Side-chain swaps in a minibinder against Prophage PssSM-02

The target was Prophage PssSM-02, with the sequence: MSTYPYIATITVSTENFGGDVEATENPGIRVGLEAVTETLKKVHFVNTLAAPDGATHICVTLDNGLSYYGPIVNGHAELEGGWIAFECDMLTPQELGL

The starting minibinder had the sequence: SFQELQVRIIRNNAMNLFILIELGNTKRTRRALRRFEEYVEYLARAIKKHGASEEILRAFQEILEKQQEIYEKIAQQ

This is the structural model for those sequences.
Amino acid sequence: MSTYPYIATITVSTENFGGDVEATENPGIRVGLEAVTETLKKVHFVNTLAAPDGATHICVTLDNGLSYYGPIVNGHAELEGGWIAFECDMLTPQELGL
Amino acid sequence: SFQELQVRIIRNNAMNLFILIELGNTKRTRRALRRFEEYVEYLARAIKKHGASEEILRAFQEILEKQQEIYEKIAQQ
């Protein structure tokens, strides 16, 4: 991913919806969102994200109001940026022509 | 609040389902429906466990009405 067309709030949390949840919000993050498959998304972000210990889930809320949520599969982070792969069945803005 | 985020996630998943139904992608629709049902169930459990504001309860009732509408649209396919 070489472009970051969206501003998002990225929320990283320790639990699925139904349990006791610790969550960390990261507002104002420059992101790109990629559909790796119909069920797997990858969010690319600049800079770093804060997350609770033992994070298992991610929600990417774009400034256009769309929210992409699911369990984290994998990730990679450095000081200049990184990415998180997560399960999500939603159509991306690119798939919607946005 | 976290329940407000849960509501937003479920609303977005409902919108996605309506689009998938219109596109006629039956396999993707059924997979997305299972995820949507899971999220509705989890919000219901969170409300039961922690209580909820009147705003959240109204949103949840609206979500259940959307869920019924989704089932009806799928049945028409």

All structures and binding effects described here were computed, and none was measured.

1. The first variant combined N12P, A32R, Y39S and Y42F and ranked far worse than the starting design. It could not be placed reliably on the target. The binder's N12 had hydrogen-bonded to the backbone of target S67, while Y39 and Y42 had rested against target F17. Proline may have distorted the first helix and serine removed an aromatic surface, but the effects could not be separated.

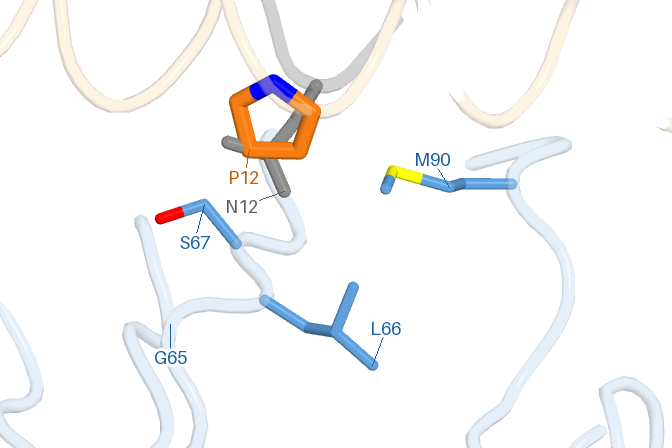
N12P is shown near target G65, L66, S67 and M90, with the old side chain gray, the new one orange and target residues blue. The close-ups each come from a single predicted structure, whose polar contacts are dashed; a bond that most other predictions lack is treated as absent in the text.

2. N25L, R28G and R35M together were predicted to impair binding severely. Again no dependable binding position emerged. The binder's R28 had formed a salt bridge with target E95, and R35 had paired with target E87 and D89, so the loss of positive charge facing this acidic surface was a plausible cause.

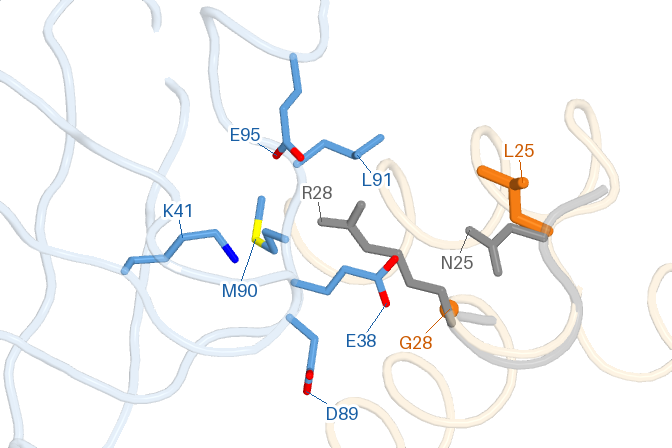
R28G and N25L are shown near target E38, D89 and E95, with the variant laid onto the earlier design's pose.

3. With I9Y, A32G, R35E and Y42F, predicted binding was reduced. The larger tyrosine at binder position 9 kept target F17 and Y69 and reached neighbouring residues, but left C59. E35 gave up the arginine's salt bridges and placed a negative charge beside target D89. That repulsion may have contributed, as may the weak helical preference of glycine.

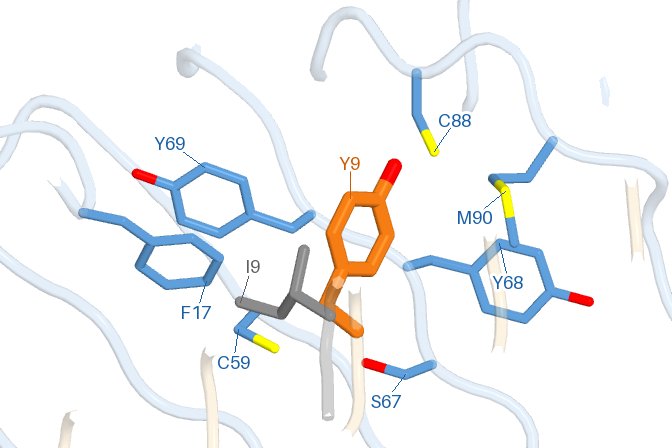
I9Y is shown among target F17, C59, S67, Y68, Y69 and M90.

4. The variant carrying N13Q and R28K ranked far worse. Q13 traded packing on target M90 for a hydrogen bond to D89. K28 paired with target E38 but lost the arginine's contacts with L91 and E95, and the binder's R31 and R35 no longer bridged to target D89. Retaining positive charge was therefore not enough in this combination.

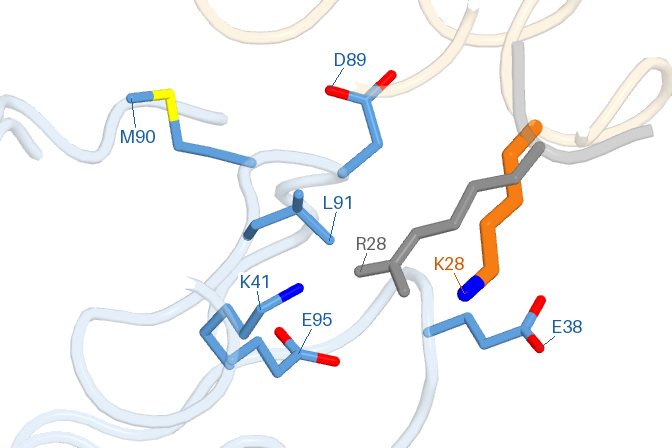
R28K is shown near target E38, D89, L91 and E95.

5. The single swap L23R was predicted to improve binding. Leucine had only grazed target L91, whereas arginine extended from the first helix to hydrogen-bond with the backbone of target E95. The binder's Y39 also gained a bond to the backbone of target Y69. These additions apparently outweighed losses elsewhere, and the variant became the best design so far.

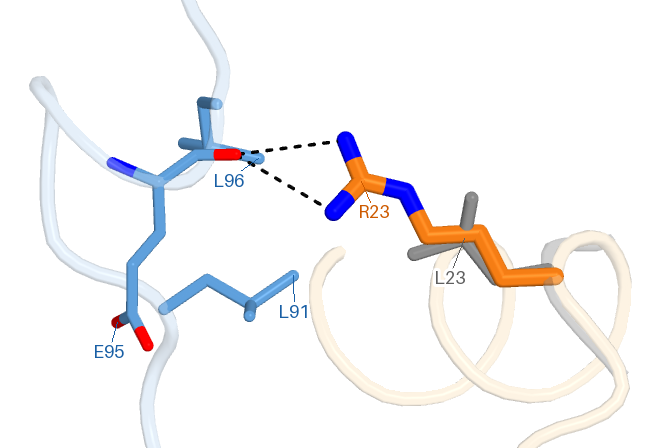
L23R is shown beside target L91, E95 and L96.

6. Adding F2V, N16R and R35L was predicted to weaken binding greatly. V2 touched target F17 instead of V21 and A23. The binder's R16 gained a salt bridge with target D89 but lost the asparagine's bond to the L91 backbone, while L35 could not pair with target E87 or D89. New charge pairs at D89 evidently did not offset the other changes.

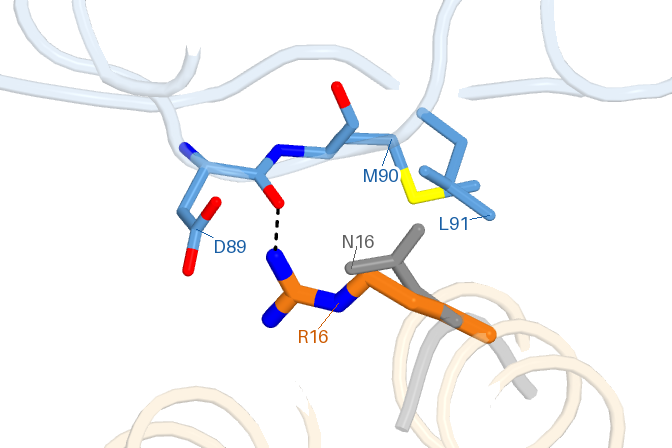
N16R is shown against target D89, M90 and L91.

7. R23K with A32P ranked far worse than the best design so far. Lysine made no lasting contact where arginine had bonded to the backbone of target E95, perhaps because it lacked the reach of the guanidinium group. P32 packed on target D89, but proline tends to disrupt a helix, so either swap could have been responsible.

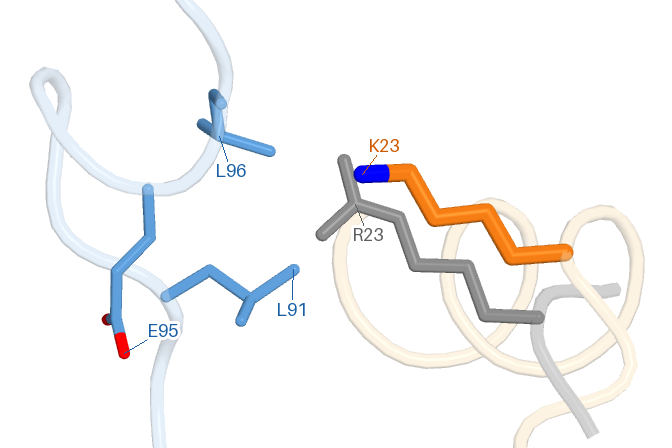
R23K is shown near target L91, E95 and L96.

8. Predicted binding was improved by Q6H, R8H and N16Q, which were all carried forward. H6 rested on target F17, where glutamine had no longer held a steady contact. H8 exchanged packing on target S67 for a hydrogen bond to the G65 backbone. Q16 retained the backbone bond to target L91 but not that to D89, which the binder's R28 now engaged. No swap could be credited individually.

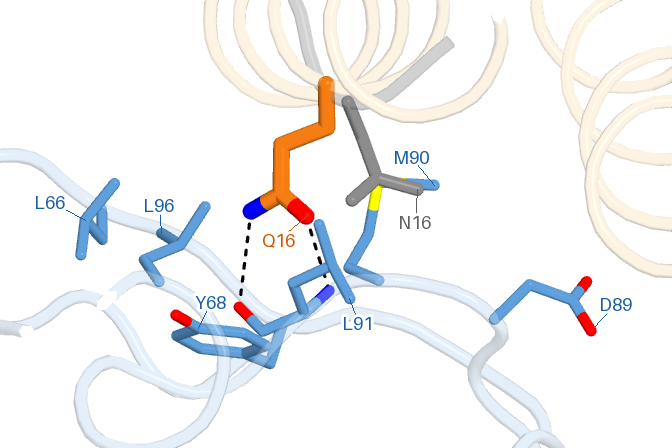
N16Q is shown near target D89, M90 and L91.

9. R23E alone was predicted to impair binding sharply. The hydrogen bond to the backbone of target E95 disappeared, as did the packing of binder I19 on target L96. Glutamate cannot ordinarily donate a hydrogen bond from its side chain, and its charge was probably unwelcome near E95.

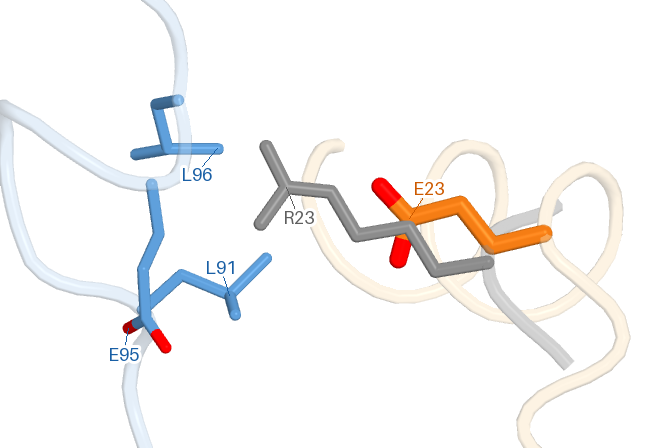
R23E is shown near target L91, E95 and L96.

10. The pair R23D and A46F ranked worse. Aspartate, like glutamate, failed to engage target E95, and binder I19 again left target L96. F46 packed on target G19, where alanine had only brushed F17. This might have softened the loss, although the swap was never tested alone.

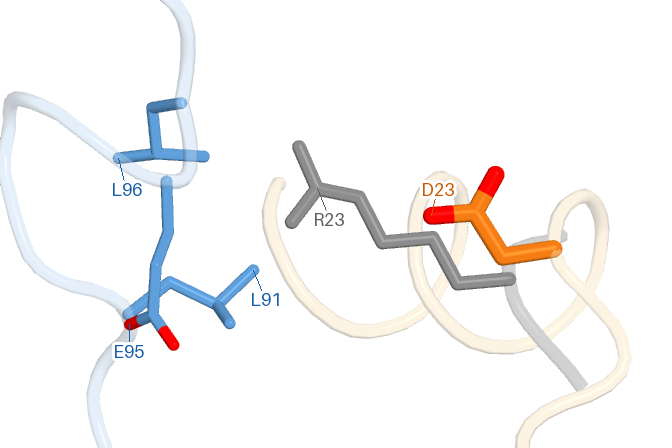
R23D is shown near target L91, E95 and L96.

11. F2M and I10L were predicted to strengthen binding, and both were kept. M2 stayed on target V21 but gave up the phenylalanine's contact with F17, and neither residue at binder position 10 steadily touched the target. The contacts did not explain the gain.

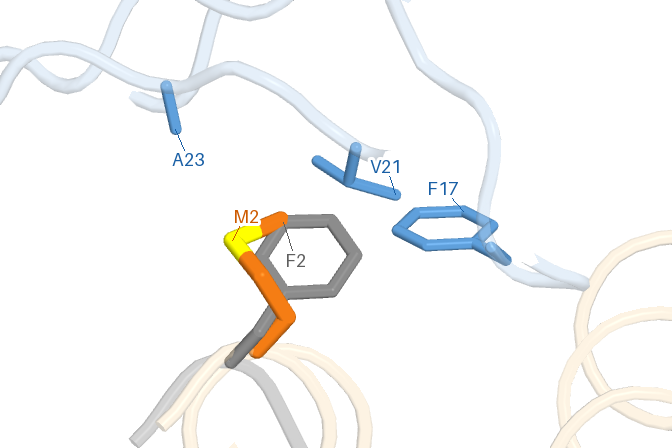
F2M is shown near target F17, V21 and A23.

12. With L5K, predicted binding was essentially unchanged. Leucine had packed on target T11 and C59, while lysine instead formed a salt bridge with target E25. The hydrophobic and charged interactions seemed roughly interchangeable here, and the best design so far kept its leucine.

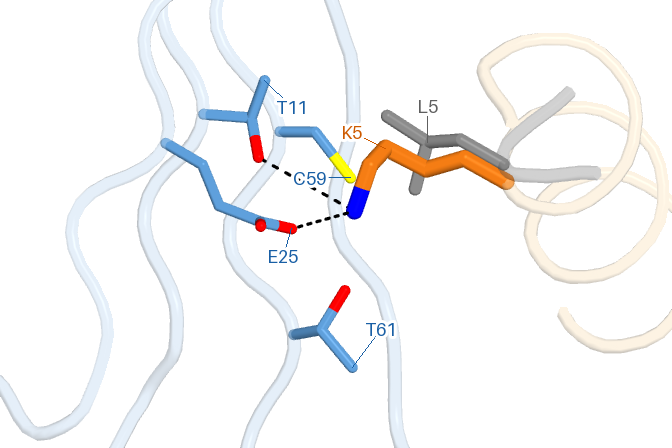
L5K is shown near target T11, E25, C59 and T61.

13. Y39V on its own ranked worse. Valine still touched target Y69, as tyrosine had, but the binder's Y42 shifted off target F17 toward E15, N16 and G19. The aromatic ring at position 39 probably filled this site better than a small branched side chain could.

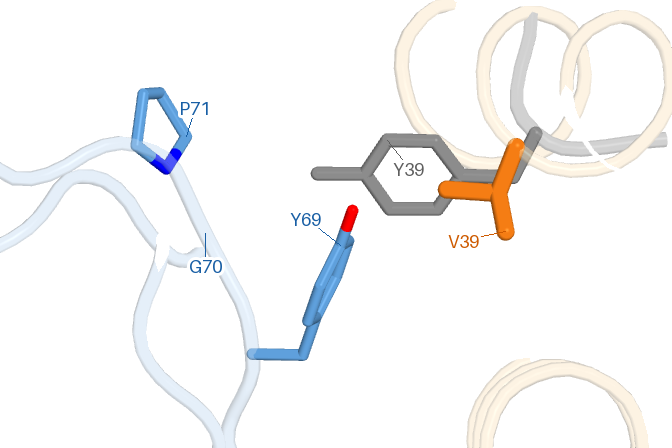
Y39V is shown beside target Y69, G70 and P71.

14. N12I, L20K, R28N and Y39Q together were predicted to weaken binding. I12 kept target L66 but lost the backbone bond to S67, and N28 touched only target E38, forfeiting the salt bridge with E95. K20 and Q39 found hydrogen bonds to target D89 and N16, respectively, but abandoned packing on L91 and Y69. The new polar contacts apparently did not compensate.

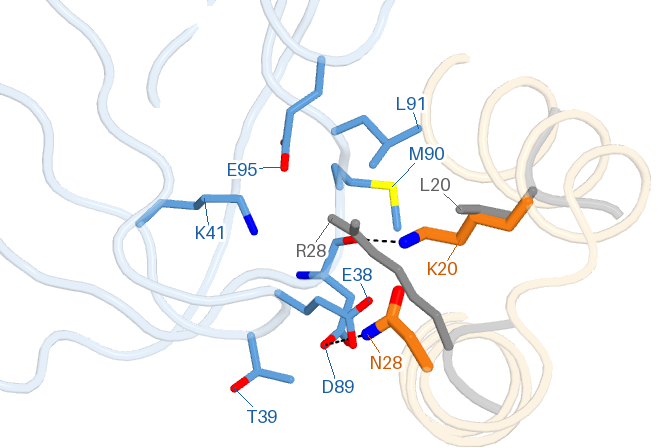
R28N and L20K are shown near target E38, D89, M90, L91 and E95.

15. The variant with H6Q, A32L, Y42G and L43F ranked better and became the best design so far. The restored Q6 remained on target F17, and L32 reached target M90 as well as D89. G42 formed a backbone-to-backbone hydrogen bond with target G18, while F43 packed on F17, which leucine had not steadily touched. Removing the tyrosine may have let the second helix approach this loop as F43 took over its aromatic contact, though no swap was isolated.

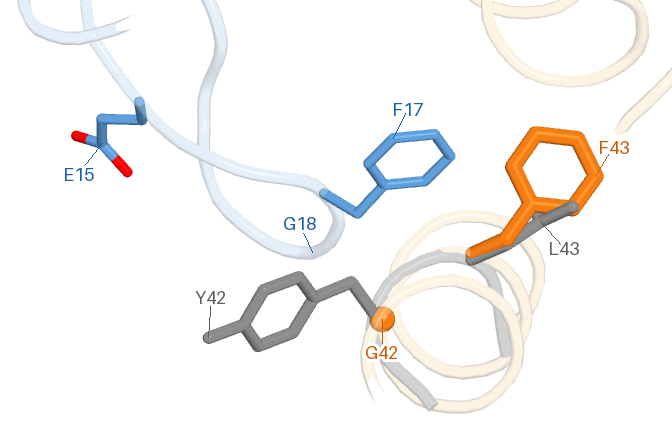
Y42G and L43F are shown beside target E15, F17 and G18.

16. Predicted binding was greatly reduced by I19A with R28M. Alanine no longer reached target L96. Methionine preserved packing on target E38 and L91 but could not form the salt bridge with E95, and the binder's R23 also lost its bond to that residue. The swaps seemed jointly to loosen the hold on the target's C-terminal end.

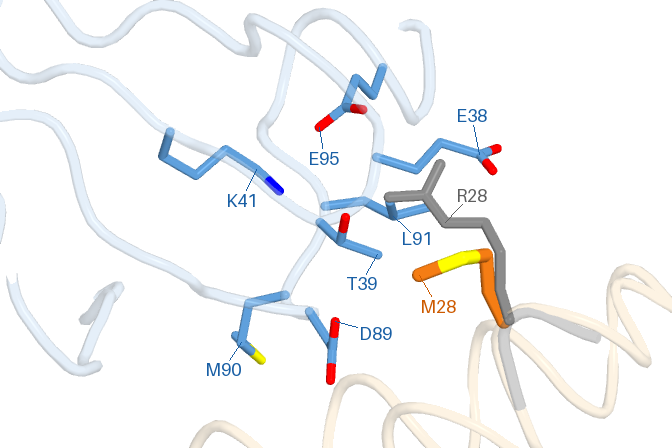
R28M is shown near target E38, D89, L91 and E95.

17. Y39I and F43W were predicted to impair binding substantially. I39 kept target Y69 but lost F17, and W43 also left F17, only skimming G18. Hydrogen bonds from binder G42 to target G18 and from binder E38 to target N16 disappeared. Tryptophan may have been too bulky, while isoleucine, like valine, may have replaced the tyrosine ring poorly.

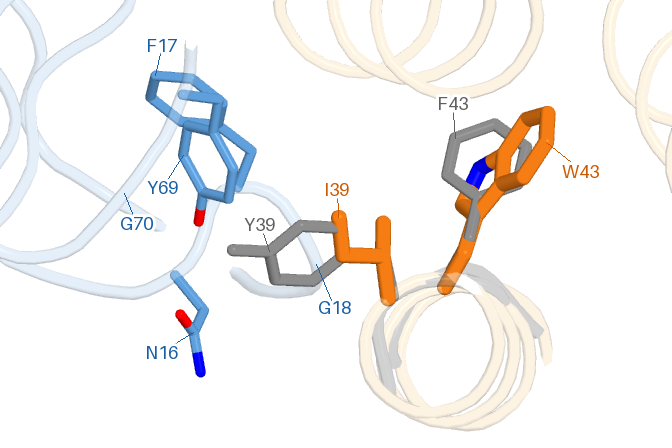
Y39I and F43W are shown near target N16, F17, G18 and Y69.

The best design overall was variant 15, which ranked far better than the start and had a confidently predicted interface. It carried F2M, R8H, I10L, N16Q, L23R, A32L, Y42G and L43F.

Its sequence was: SMQELQVHILRNNAMQLFILIERGNTKRTRRLLRRFEEYVEGFARAIKKHGASEEILRAFQEILEKQQEIYEKIAQQ

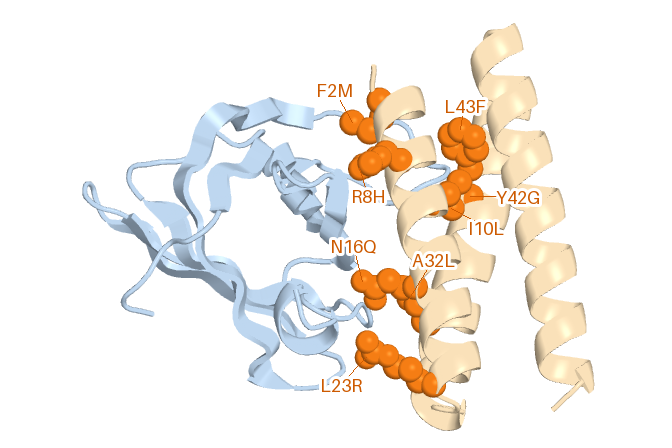
The final complex is shown with the target pale blue, the binder pale orange and side chains that differ from the start as orange spheres.

The predictions favored a binder that surrounded target F17 and Y69 with hydrophobic side chains: I9, L10 and the aromatic Y39 and F43, with glycine at position 42 beside the target's loop. They also favored hydrogen-bond donors facing the target's backbone, with H8 and N12 at G65 and S67, and Q16 at L91. Nonpolar I19, L20 and L32 covered target L96, L91 and M90, while binder position 5 tolerated leucine or lysine.

On the target's acidic side, the predictions favored arginine: R23 at the backbone of E95 and L96, R28 at E95, R31 at E38, and R35 at E87 and D89. Single swaps supported R23 and Y39 most directly, whereas the other preferences rested on combined swaps or modelled contacts. The changes to avoid were an acidic residue at binder position 23 and a small branched one at 39, and, less certainly, replacement of R28 or R35, proline within either helix, and tryptophan at 43.